# Design review: a nanobody against a bacterial Ig-like protein

The target is a bacterial Ig-like domain-containing protein from Alphaproteobacteria, possibly a single domain of it.

Target sequence: MRAFVMTAAAAFFPITMLASQALAVQDTPTTINGVETVCTGVGSAKDDPRWGSYPVKIVLATTGGANLANAHVSISRNGKDVAGLDCDAPWVLFRPAAGSYTATATLKNGGGTTSQNFTTDGNGPQKEITLTFPRPSNTAASQ

Starting nanobody (VHH): EVQLVESGGGLVQAGGSLRLSCVASGITLGDNWLAWYRQPPGNERDWVATIKKSGAAYADSVKGRFTVSRDNAKNTLYLQMNSLEPEDTATYYCWDQDEKIWGQGTLVTVSS

Backbone model:
């Protein structure tokens, strides 16, 4: 039997996890930097009454509304990230401390970044912040 | 004028029961997203229960003891509170998420 000496070139199997955000488990509350967070809003999960308890709801929207998932969504204060996650669903719910924040979403497919300022009292009724991406929404509205 | 008015609060011993009412005027509650919040003395306001067309949800601290319901014929939201504990002492507020209005609150005091 002739043994071949295989020089194993270290195949770079690119699990590029450098600076990657934690992937959310959909419909499951998780805590990020002390902030309870939920990635949700697909199918029947939209109607779950538990989501009504969250003081902050970030909604990702385009013209047509479909498949605005696969985004990094974060809230920041004074230019510093407070909480954020990668979410494969259109809603991100947060329970942050009272204050003024910026909600930011960046689509991972190169679809851009959108931000909006908001305030919350941290324990009150849900504020819905819709982050709309600058796609041809006027074209969709004209249809 | 649109108003929500809570009633039914008071002093009750631990283990007792109360039913809170929230009567709406100037709007029809219907299938609106309605909620109860409470503010314990010296603390932040906390979510207690939500009722939507799809059903109800509860804070873990009240689950199994409190029941939220509505009677559309009376335009009224209810909170049935059983097995009350001293930690349930708070001012209770009703909230209509669709109309973005609060009630004025009703005080519940649970004595040990």
């Amino acid at each position: 039997m002739r043994a071949f000496v295989m020089t194993a070139a270290a195949a770079f199997f690119p699990i590029t996890m450098l600076a990657s955000q934690a992937l959310a488990v959909q419909d499951t509350p998780t805590t990020i930097n002390g902030v309870e967070t939920v990635c949700t809003g697909v199918g029947s999960a939209k109607d779950d009454p538990r989501w009504g308890s969250y003081p902050v709801k970030i909604v990702l929207a385009t013209t047509g509304g479909a498949n605005l998932a696969n985004a990094h969504v974060s809230i920041s204060r004074n230019g510093k990230d407070v909480a954020g996650l990668d979410c494969d669903a259109p809603w991100v719910l947060f329970r942050p401390a009272a204050g003024s924040y910026t909600a930011t979403a960046t689509l991972k497919n190169g679809g851009g970044t959108t931000s909006q300022n908001f305030t919350t009292d941290g324990n009150g009724p849900q504020k819905e912040i819709t982050l709309t991406f600058p796609r041809p929404s006027n074209t969709a509205a004209s249809q | 004028e649109v108003q929500l008015v809570e009633s039914g609060g008071g002093l009750v011993q631990a283990g007792g029961s109360l039913r809170l009412s929230c009567v709406a005027s100037g709007i029809t509650l219907g299938d609106n997203w309605l909620a109860w919040y409470r503010q314990p003395p010296g603390n932040e306001r906390d979510w207690v229960a939500t009722i939507k067309k799809s059903g109800a949800a509860y804070a873990d601290s009240v689950k199994g003891r409190f029941t939220v319901s509505r009677d559309n014929a009376k335009n009224t939201l209810y909170l049935q509170m059983n097995s009350l504990e001293p930690e349930d002492t708070a001012t209770y507020y009703c909230w209509d998420q669709d109309e973005k209005i609060w009630g004025q609150g009703t005080l519940v005091t649970v004595s040990s």

The site on the target combines a mostly helical stretch, Lys46 to Ser53, with a loop, Asn123 to Gln126. Numbering is sequential along each chain and follows no antibody scheme. All structures and binding outcomes here are computed predictions, not measurements.

Each variant is built on and compared with the template, the best design so far. All changes are in the binder.

## The span from helix to loop

My read on Trp33Thr, Thr50Gln and Gln97His: a large predicted loss in affinity. In the template, binder Trp33 rests on target Gly52 and Gln126, binder Thr50 grazes target Pro49 and Gly52, and binder Gln97 hydrogen-bonds to the target's Gln126 backbone. The variant has no reliable pose, perhaps partly because threonine cannot cover the surface an indole ring does.

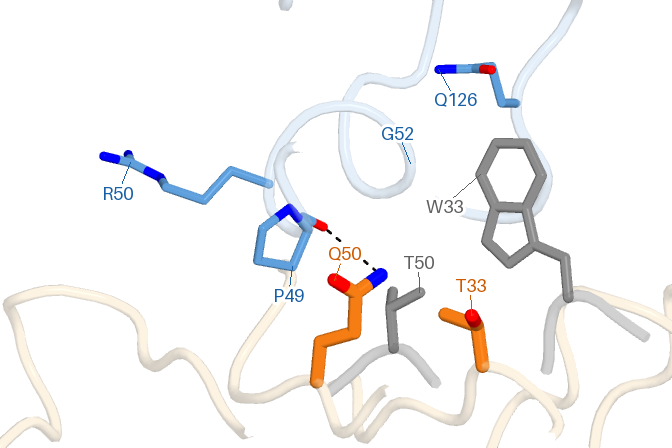
Thr50Gln and Trp33Thr, with old side chains gray and new ones orange, beside target Pro49, Arg50, Gly52 and Gln126 in blue. Only one of the repeated predictions is pictured each time, with dashes for its possible hydrogen bonds; the discussion ignores those that don't recur across predictions.

The binder with Ala56Ile and Ala57Tyr is predicted to be a far weaker hit than the template. Of these CDR2 alanines, Ala56 skims target Pro49 and Ala57 nestles against target Pro49 and Arg50. No convincing complex forms, suggesting too little room for this bulkier pair.

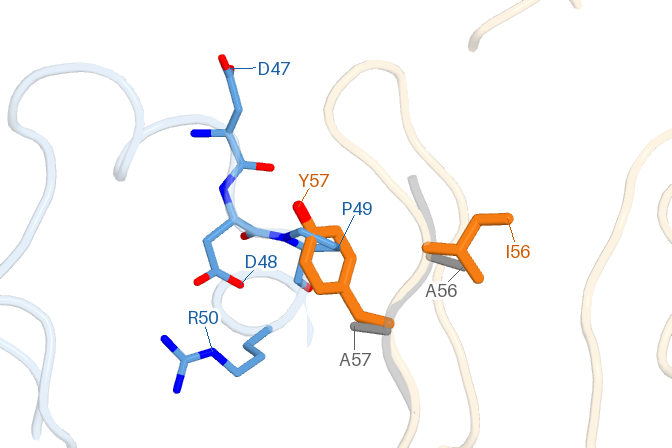
Ala57Tyr and Ala56Ile, overlaid on the template's pose, near target Asp47 to Arg50.

With Ser54Lys, Ala56Leu and Trp95Met, the modelled interaction is severely undermined. Binder Ser54 originally hydrogen-bonds to the backbone of target Asp47, while binder Trp95 lies against target Pro125. Aromatic faces suit proline rings, so losing either contact might contribute to the now uncertain placement.

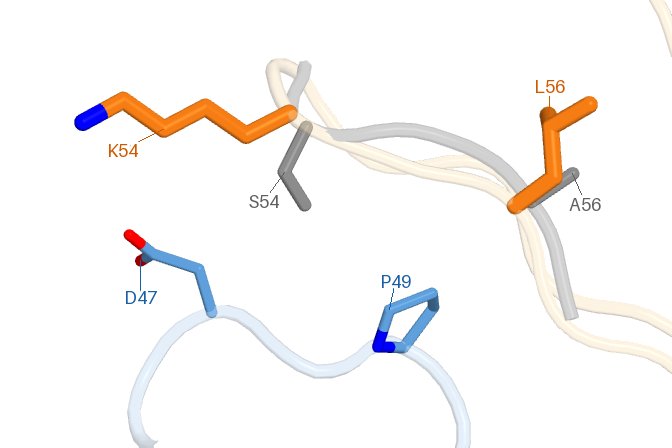
Ser54Lys and Ala56Leu, overlaid on the template's pose, near target Asp47 and Pro49.

I read Thr50Leu with Trp95Lys as a steep drop in predicted affinity. Leucine adds bulk by target Pro49 and Gly52, and lysine brings a flexible, charged chain to the nonpolar ring of target Pro125. Either could explain why the binder finds no dependable position.

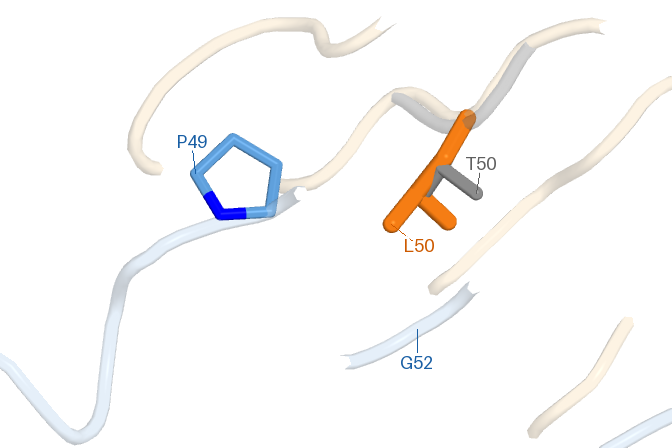
Thr50Leu, overlaid on the template's pose, near target Pro49 and Gly52.

## CDR2 and the surface around target Asp47

The binder with Ser54Arg and Ala56Val is a stronger predicted hit and becomes the template. Its Arg54 gives up serine's backbone hydrogen bond but still lies against target Asp47, and its Val56 only brushes target Pro49, as alanine does. Binder Thr50 also settles onto target Gly52. Attraction between arginine and aspartate is a plausible reason, though neither change is tested alone.

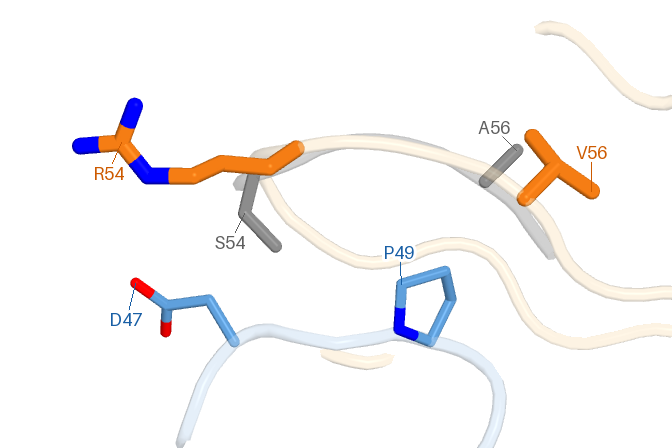
Ser54Arg and Ala56Val beside target Asp47 and Pro49.

Under Gly55Arg and Trp95Arg, the computed interaction is badly weakened. Long cationic chains replace a glycine at the edge of target Pro49 and the ring covering target Pro125. No credible pose results, possibly because neither proline offers a charge partner.

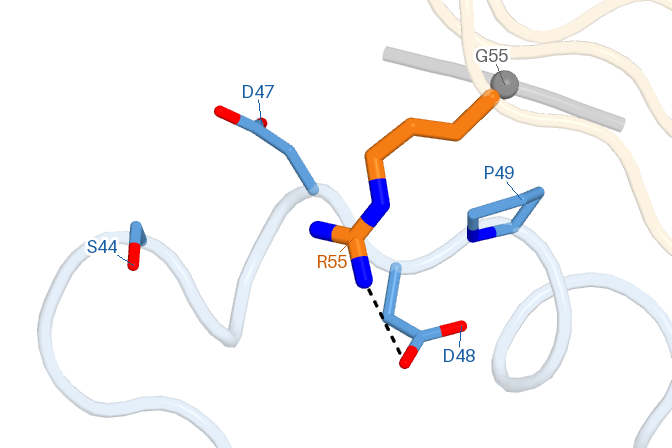
Gly55Arg beside target Ser44, Asp47, Asp48 and Pro49.

My read on Lys53Gly, Val56Ala and Asp98Asn: a large gain in predicted affinity. This becomes the template, keeping Arg54 and restoring Ala56. Binder positions 53 and 98 make no lasting target contact before or after, and position 56 still only skims target Pro49.

The differences lie elsewhere. Binder Trp33 leaves target Gln126 and spreads over target Asp47, Asp48 and Pro49. Binder Thr50 lets go of target Gly52, and binder Lys52 loses a hydrogen bond to the target's Lys46 backbone. Glycine's flexibility or the removal of charges may let the loops settle differently, but the contacts do not reveal which change matters.

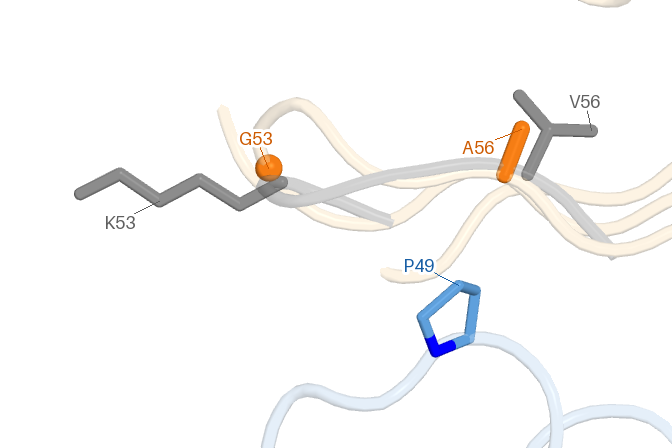
Val56Ala and Lys53Gly, shown with target Pro49.

The binder with Lys52Ile, Gly55Asp and Ala56Trp is a much weaker hit in the prediction, with no settled pose. The template's Lys52 lies against target Asp47. Removing that positive charge and adding a negative one may suit this acidic patch poorly, while tryptophan may crowd target Pro49.

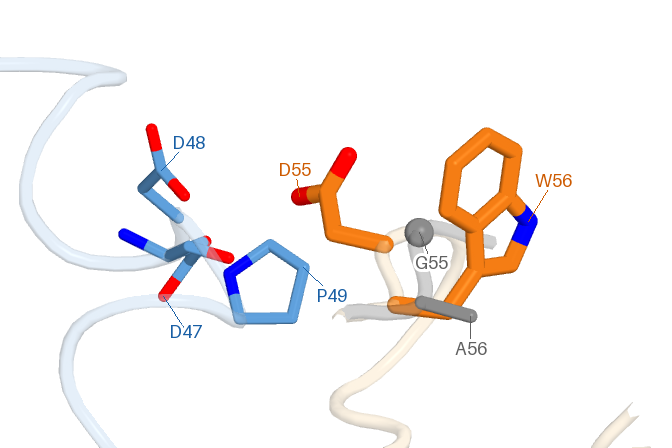
Gly55Asp and Ala56Trp, overlaid on the template's pose, near target Asp47, Asp48 and Pro49.

With Gly55Tyr, Ala56Ile and Ala57Gly, the predicted interaction is greatly undermined. Two small residues bordering target Pro49 grow, and the methyl group against target Pro49 and Arg50 disappears. The binder cannot be placed reliably, which may reflect a spoiled fit around the proline.

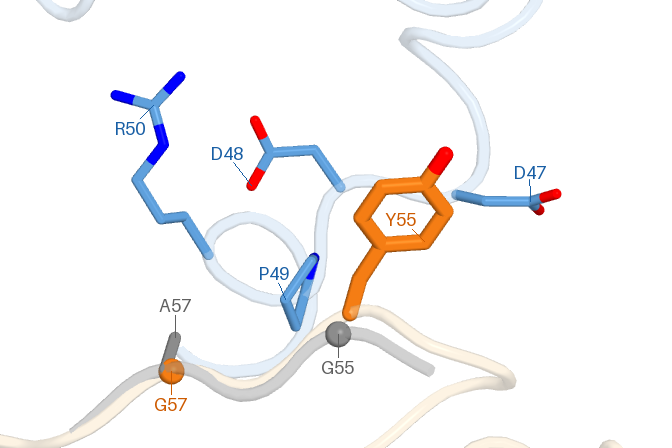
Gly55Tyr and Ala57Gly, overlaid on the template's pose, near target Asp47 to Arg50.

## CDR3 and the target loop

For Trp33Lys, Trp95Leu and Gln97Ile, I read a large loss of computed affinity. The variant gives up the rings on target Asp47 to Pro49, Gly52 and Pro125, and isoleucine's side chain cannot hydrogen-bond to target Gln126. No trustworthy pose remains, so any attraction between lysine and the target's aspartates seems insufficient.

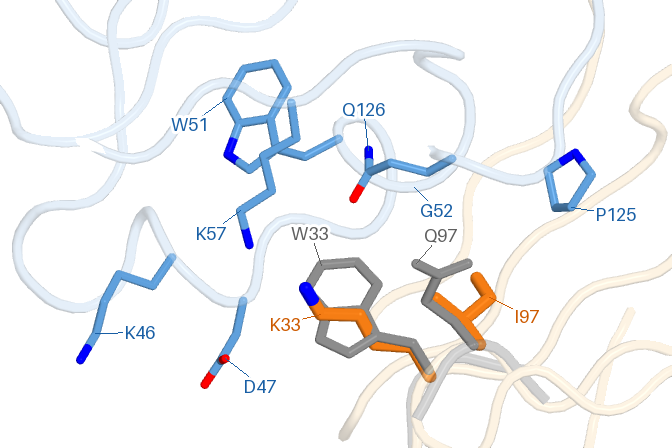
Trp33Lys and Gln97Ile, overlaid on the template's pose, with target residues including Asp47, Gly52, Pro125 and Gln126.

The binder with Thr50Val, Ala56Trp and Gln97His is expected to be a far weaker hit. In this template, binder Thr50 sits on target Pro49, and valine keeps its shape but lacks its hydroxyl. That loss, bulk at binder position 56, or a disturbed hydrogen bond to target Gln126 could each leave the complex unresolved.

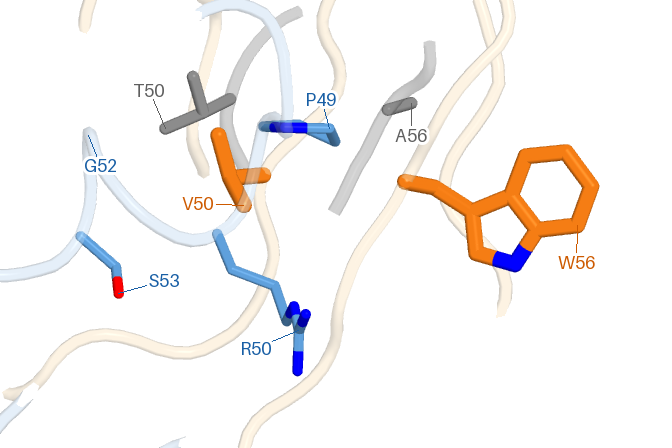
Thr50Val and Ala56Trp beside target Pro49, Arg50, Gly52 and Ser53.

After Leu34Val, Gly53Arg and Gln97Asn, the modelled interaction is sharply weakened and its geometry uncertain. Of the replaced residues, only Gln97 steadily contacts the target. The shorter asparagine may not reach the backbone of target Gln126, though the other changes could act through loop shape.

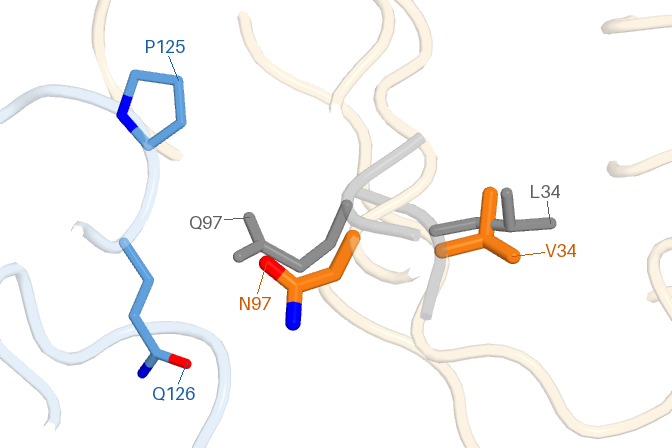
Gln97Asn and Leu34Val, shown with target Pro125 and Gln126.

My read on Gly55Asn with Trp95Ile: a predicted loss in affinity, though the complex stays defined. Binder Asn55 engages target Pro49 more fully than glycine, and binder Ile95 still meets target Pro125. New hydrogen bonds join binder Tyr37 to the target's Gly124 backbone and the binder's Arg45 backbone to target Asn123. These additions do not yield a better design, perhaps because isoleucine covers proline less well than tryptophan.

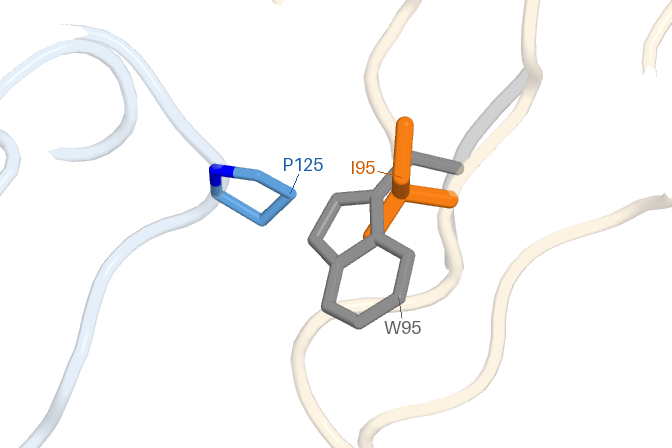
Trp95Ile beside target Pro125.

## The rim around target Pro49 and Arg50

The binder with Lys52His, Ala57Gln and Trp95Leu is a far weaker predicted hit, lacking a clear pose. A mostly neutral histidine replaces the lysine at target Asp47, glutamine needs more space by target Pro49 and Arg50, and leucine offers target Pro125 no aromatic face. All three may contribute.

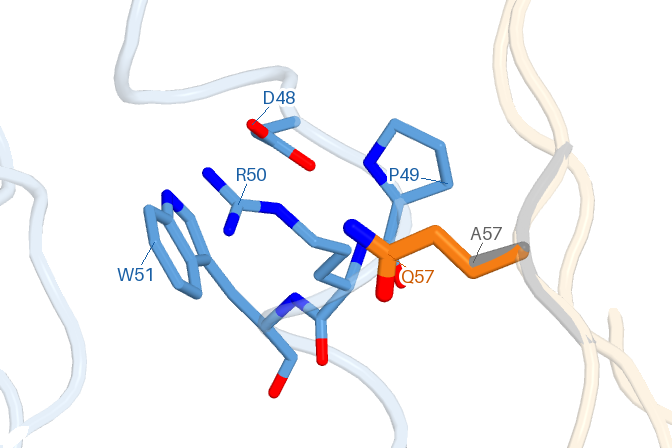
Ala57Gln, overlaid on the template's pose, near target Asp48 to Trp51.

With Lys52Gly, Gly55Ala and Ala57Ser, the computed interaction is heavily undermined. The new residues are small, yet no reliable complex emerges. Possible causes are the missing side chain at target Asp47, reduced backbone freedom in CDR2, and a polar hydroxyl against target Pro49.

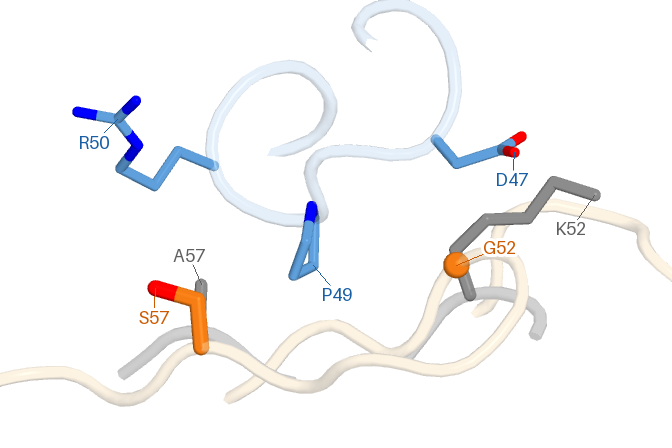
Ala57Ser and Lys52Gly beside target Asp47, Pro49 and Arg50.

I read Trp33Tyr, Gly55Gln and Ala56Leu as a major fall in predicted affinity. Tyrosine stays aromatic but may not span target Asp47 to Pro49 and Gly52 as tryptophan does. With bulk also added beside target Pro49 and no firm pose to inspect, the cause stays open.

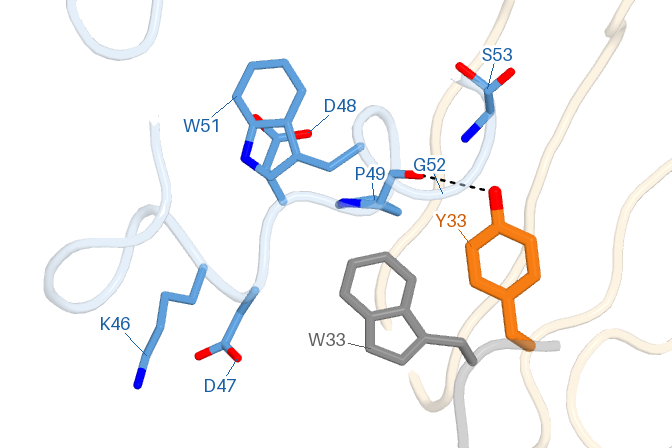
Trp33Tyr beside target Lys46 to Pro49 and Trp51 to Ser53.

The binder with Gly55Phe, Ala56Leu and Ala57Gly is modelled as a much weaker hit, with no convincing placement. Larger hydrophobic groups at the fringe of target Pro49 apparently cannot stand in for alanine's close fit against target Pro49 and Arg50, and may themselves obstruct.

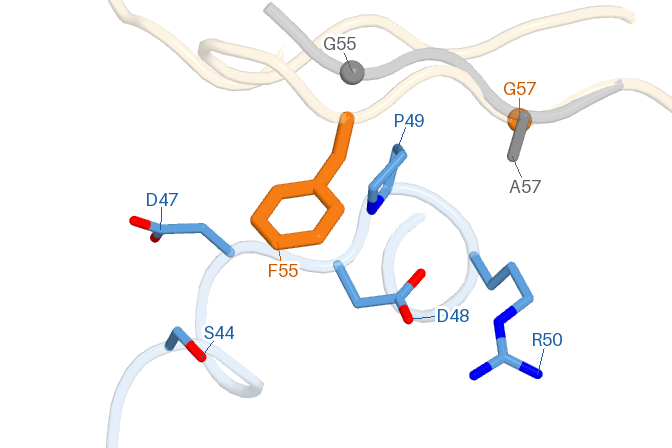
Gly55Phe and Ala57Gly, overlaid on the template's pose, near target Ser44 and Asp47 to Arg50.

Under Lys52Arg, Ala57Leu and Trp95Ile, the predicted interaction is severely weakened and the pose indeterminate. Arginine preserves the charge near target Asp47, and binder Ile95 permits a defined complex in an earlier variant. Suspicion therefore falls on leucine crowding target Pro49 and Arg50, although that change is not isolated.

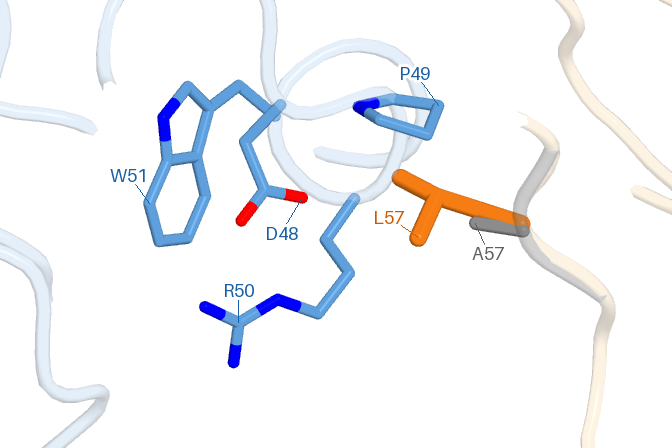
Ala57Leu, overlaid on the template's pose, near target Asp48 to Trp51.

## The whole interface

The best design carries Lys53Gly, Ser54Arg and Asp98Asn. It is predicted to bind far better than the starting nanobody, and its interface is modelled with confidence.

Final sequence: EVQLVESGGGLVQAGGSLRLSCVASGITLGDNWLAWYRQPPGNERDWVATIKGRGAAYADSVKGRFTVSRDNAKNTLYLQMNSLEPEDTATYYCWDQNEKIWGQGTLVTVSS

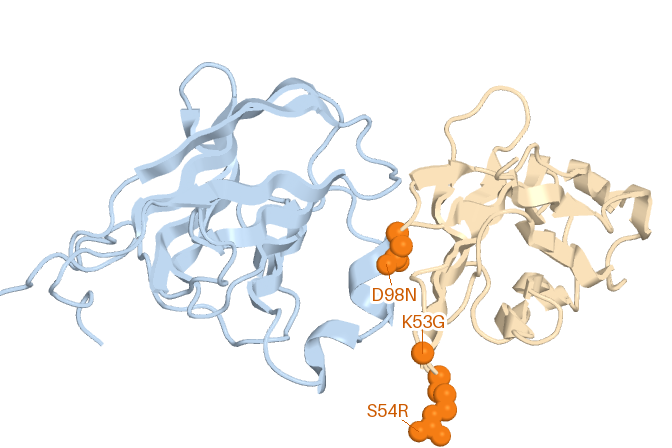
The final complex, with the target pale blue, the binder pale orange and side chains that differ from the start as orange spheres.

The predictions favor aromatic cover for the site's two prolines. Binder Trp33 lies across target Asp47, Asp48, Pro49 and Gly52, while binder Tyr37, Trp95 and Trp102 gather around target Pro125. Supporting contacts come from binder Trp47 on target Ser53, binder Thr50 on target Pro49, and binder Gln97, whose amide reaches the target's Gln126 backbone.

In CDR2, they favor a positive Lys52 against target Asp47 and a compact Gly55, Ala56 and Ala57 around target Pro49, with valine tolerated at 56. The binder's Gly53, Arg54 and Asn98 are worth keeping, though none is among the final steady contacts and their separate effects are unknown.

The predictions disfavor combinations that replace binder Trp33, Thr50, Lys52, Gly55, Ala57, Trp95 or Gln97, or that put anything larger than valine at 56. Because every variant carries several changes, these cautions apply more firmly to the combinations than to any single residue.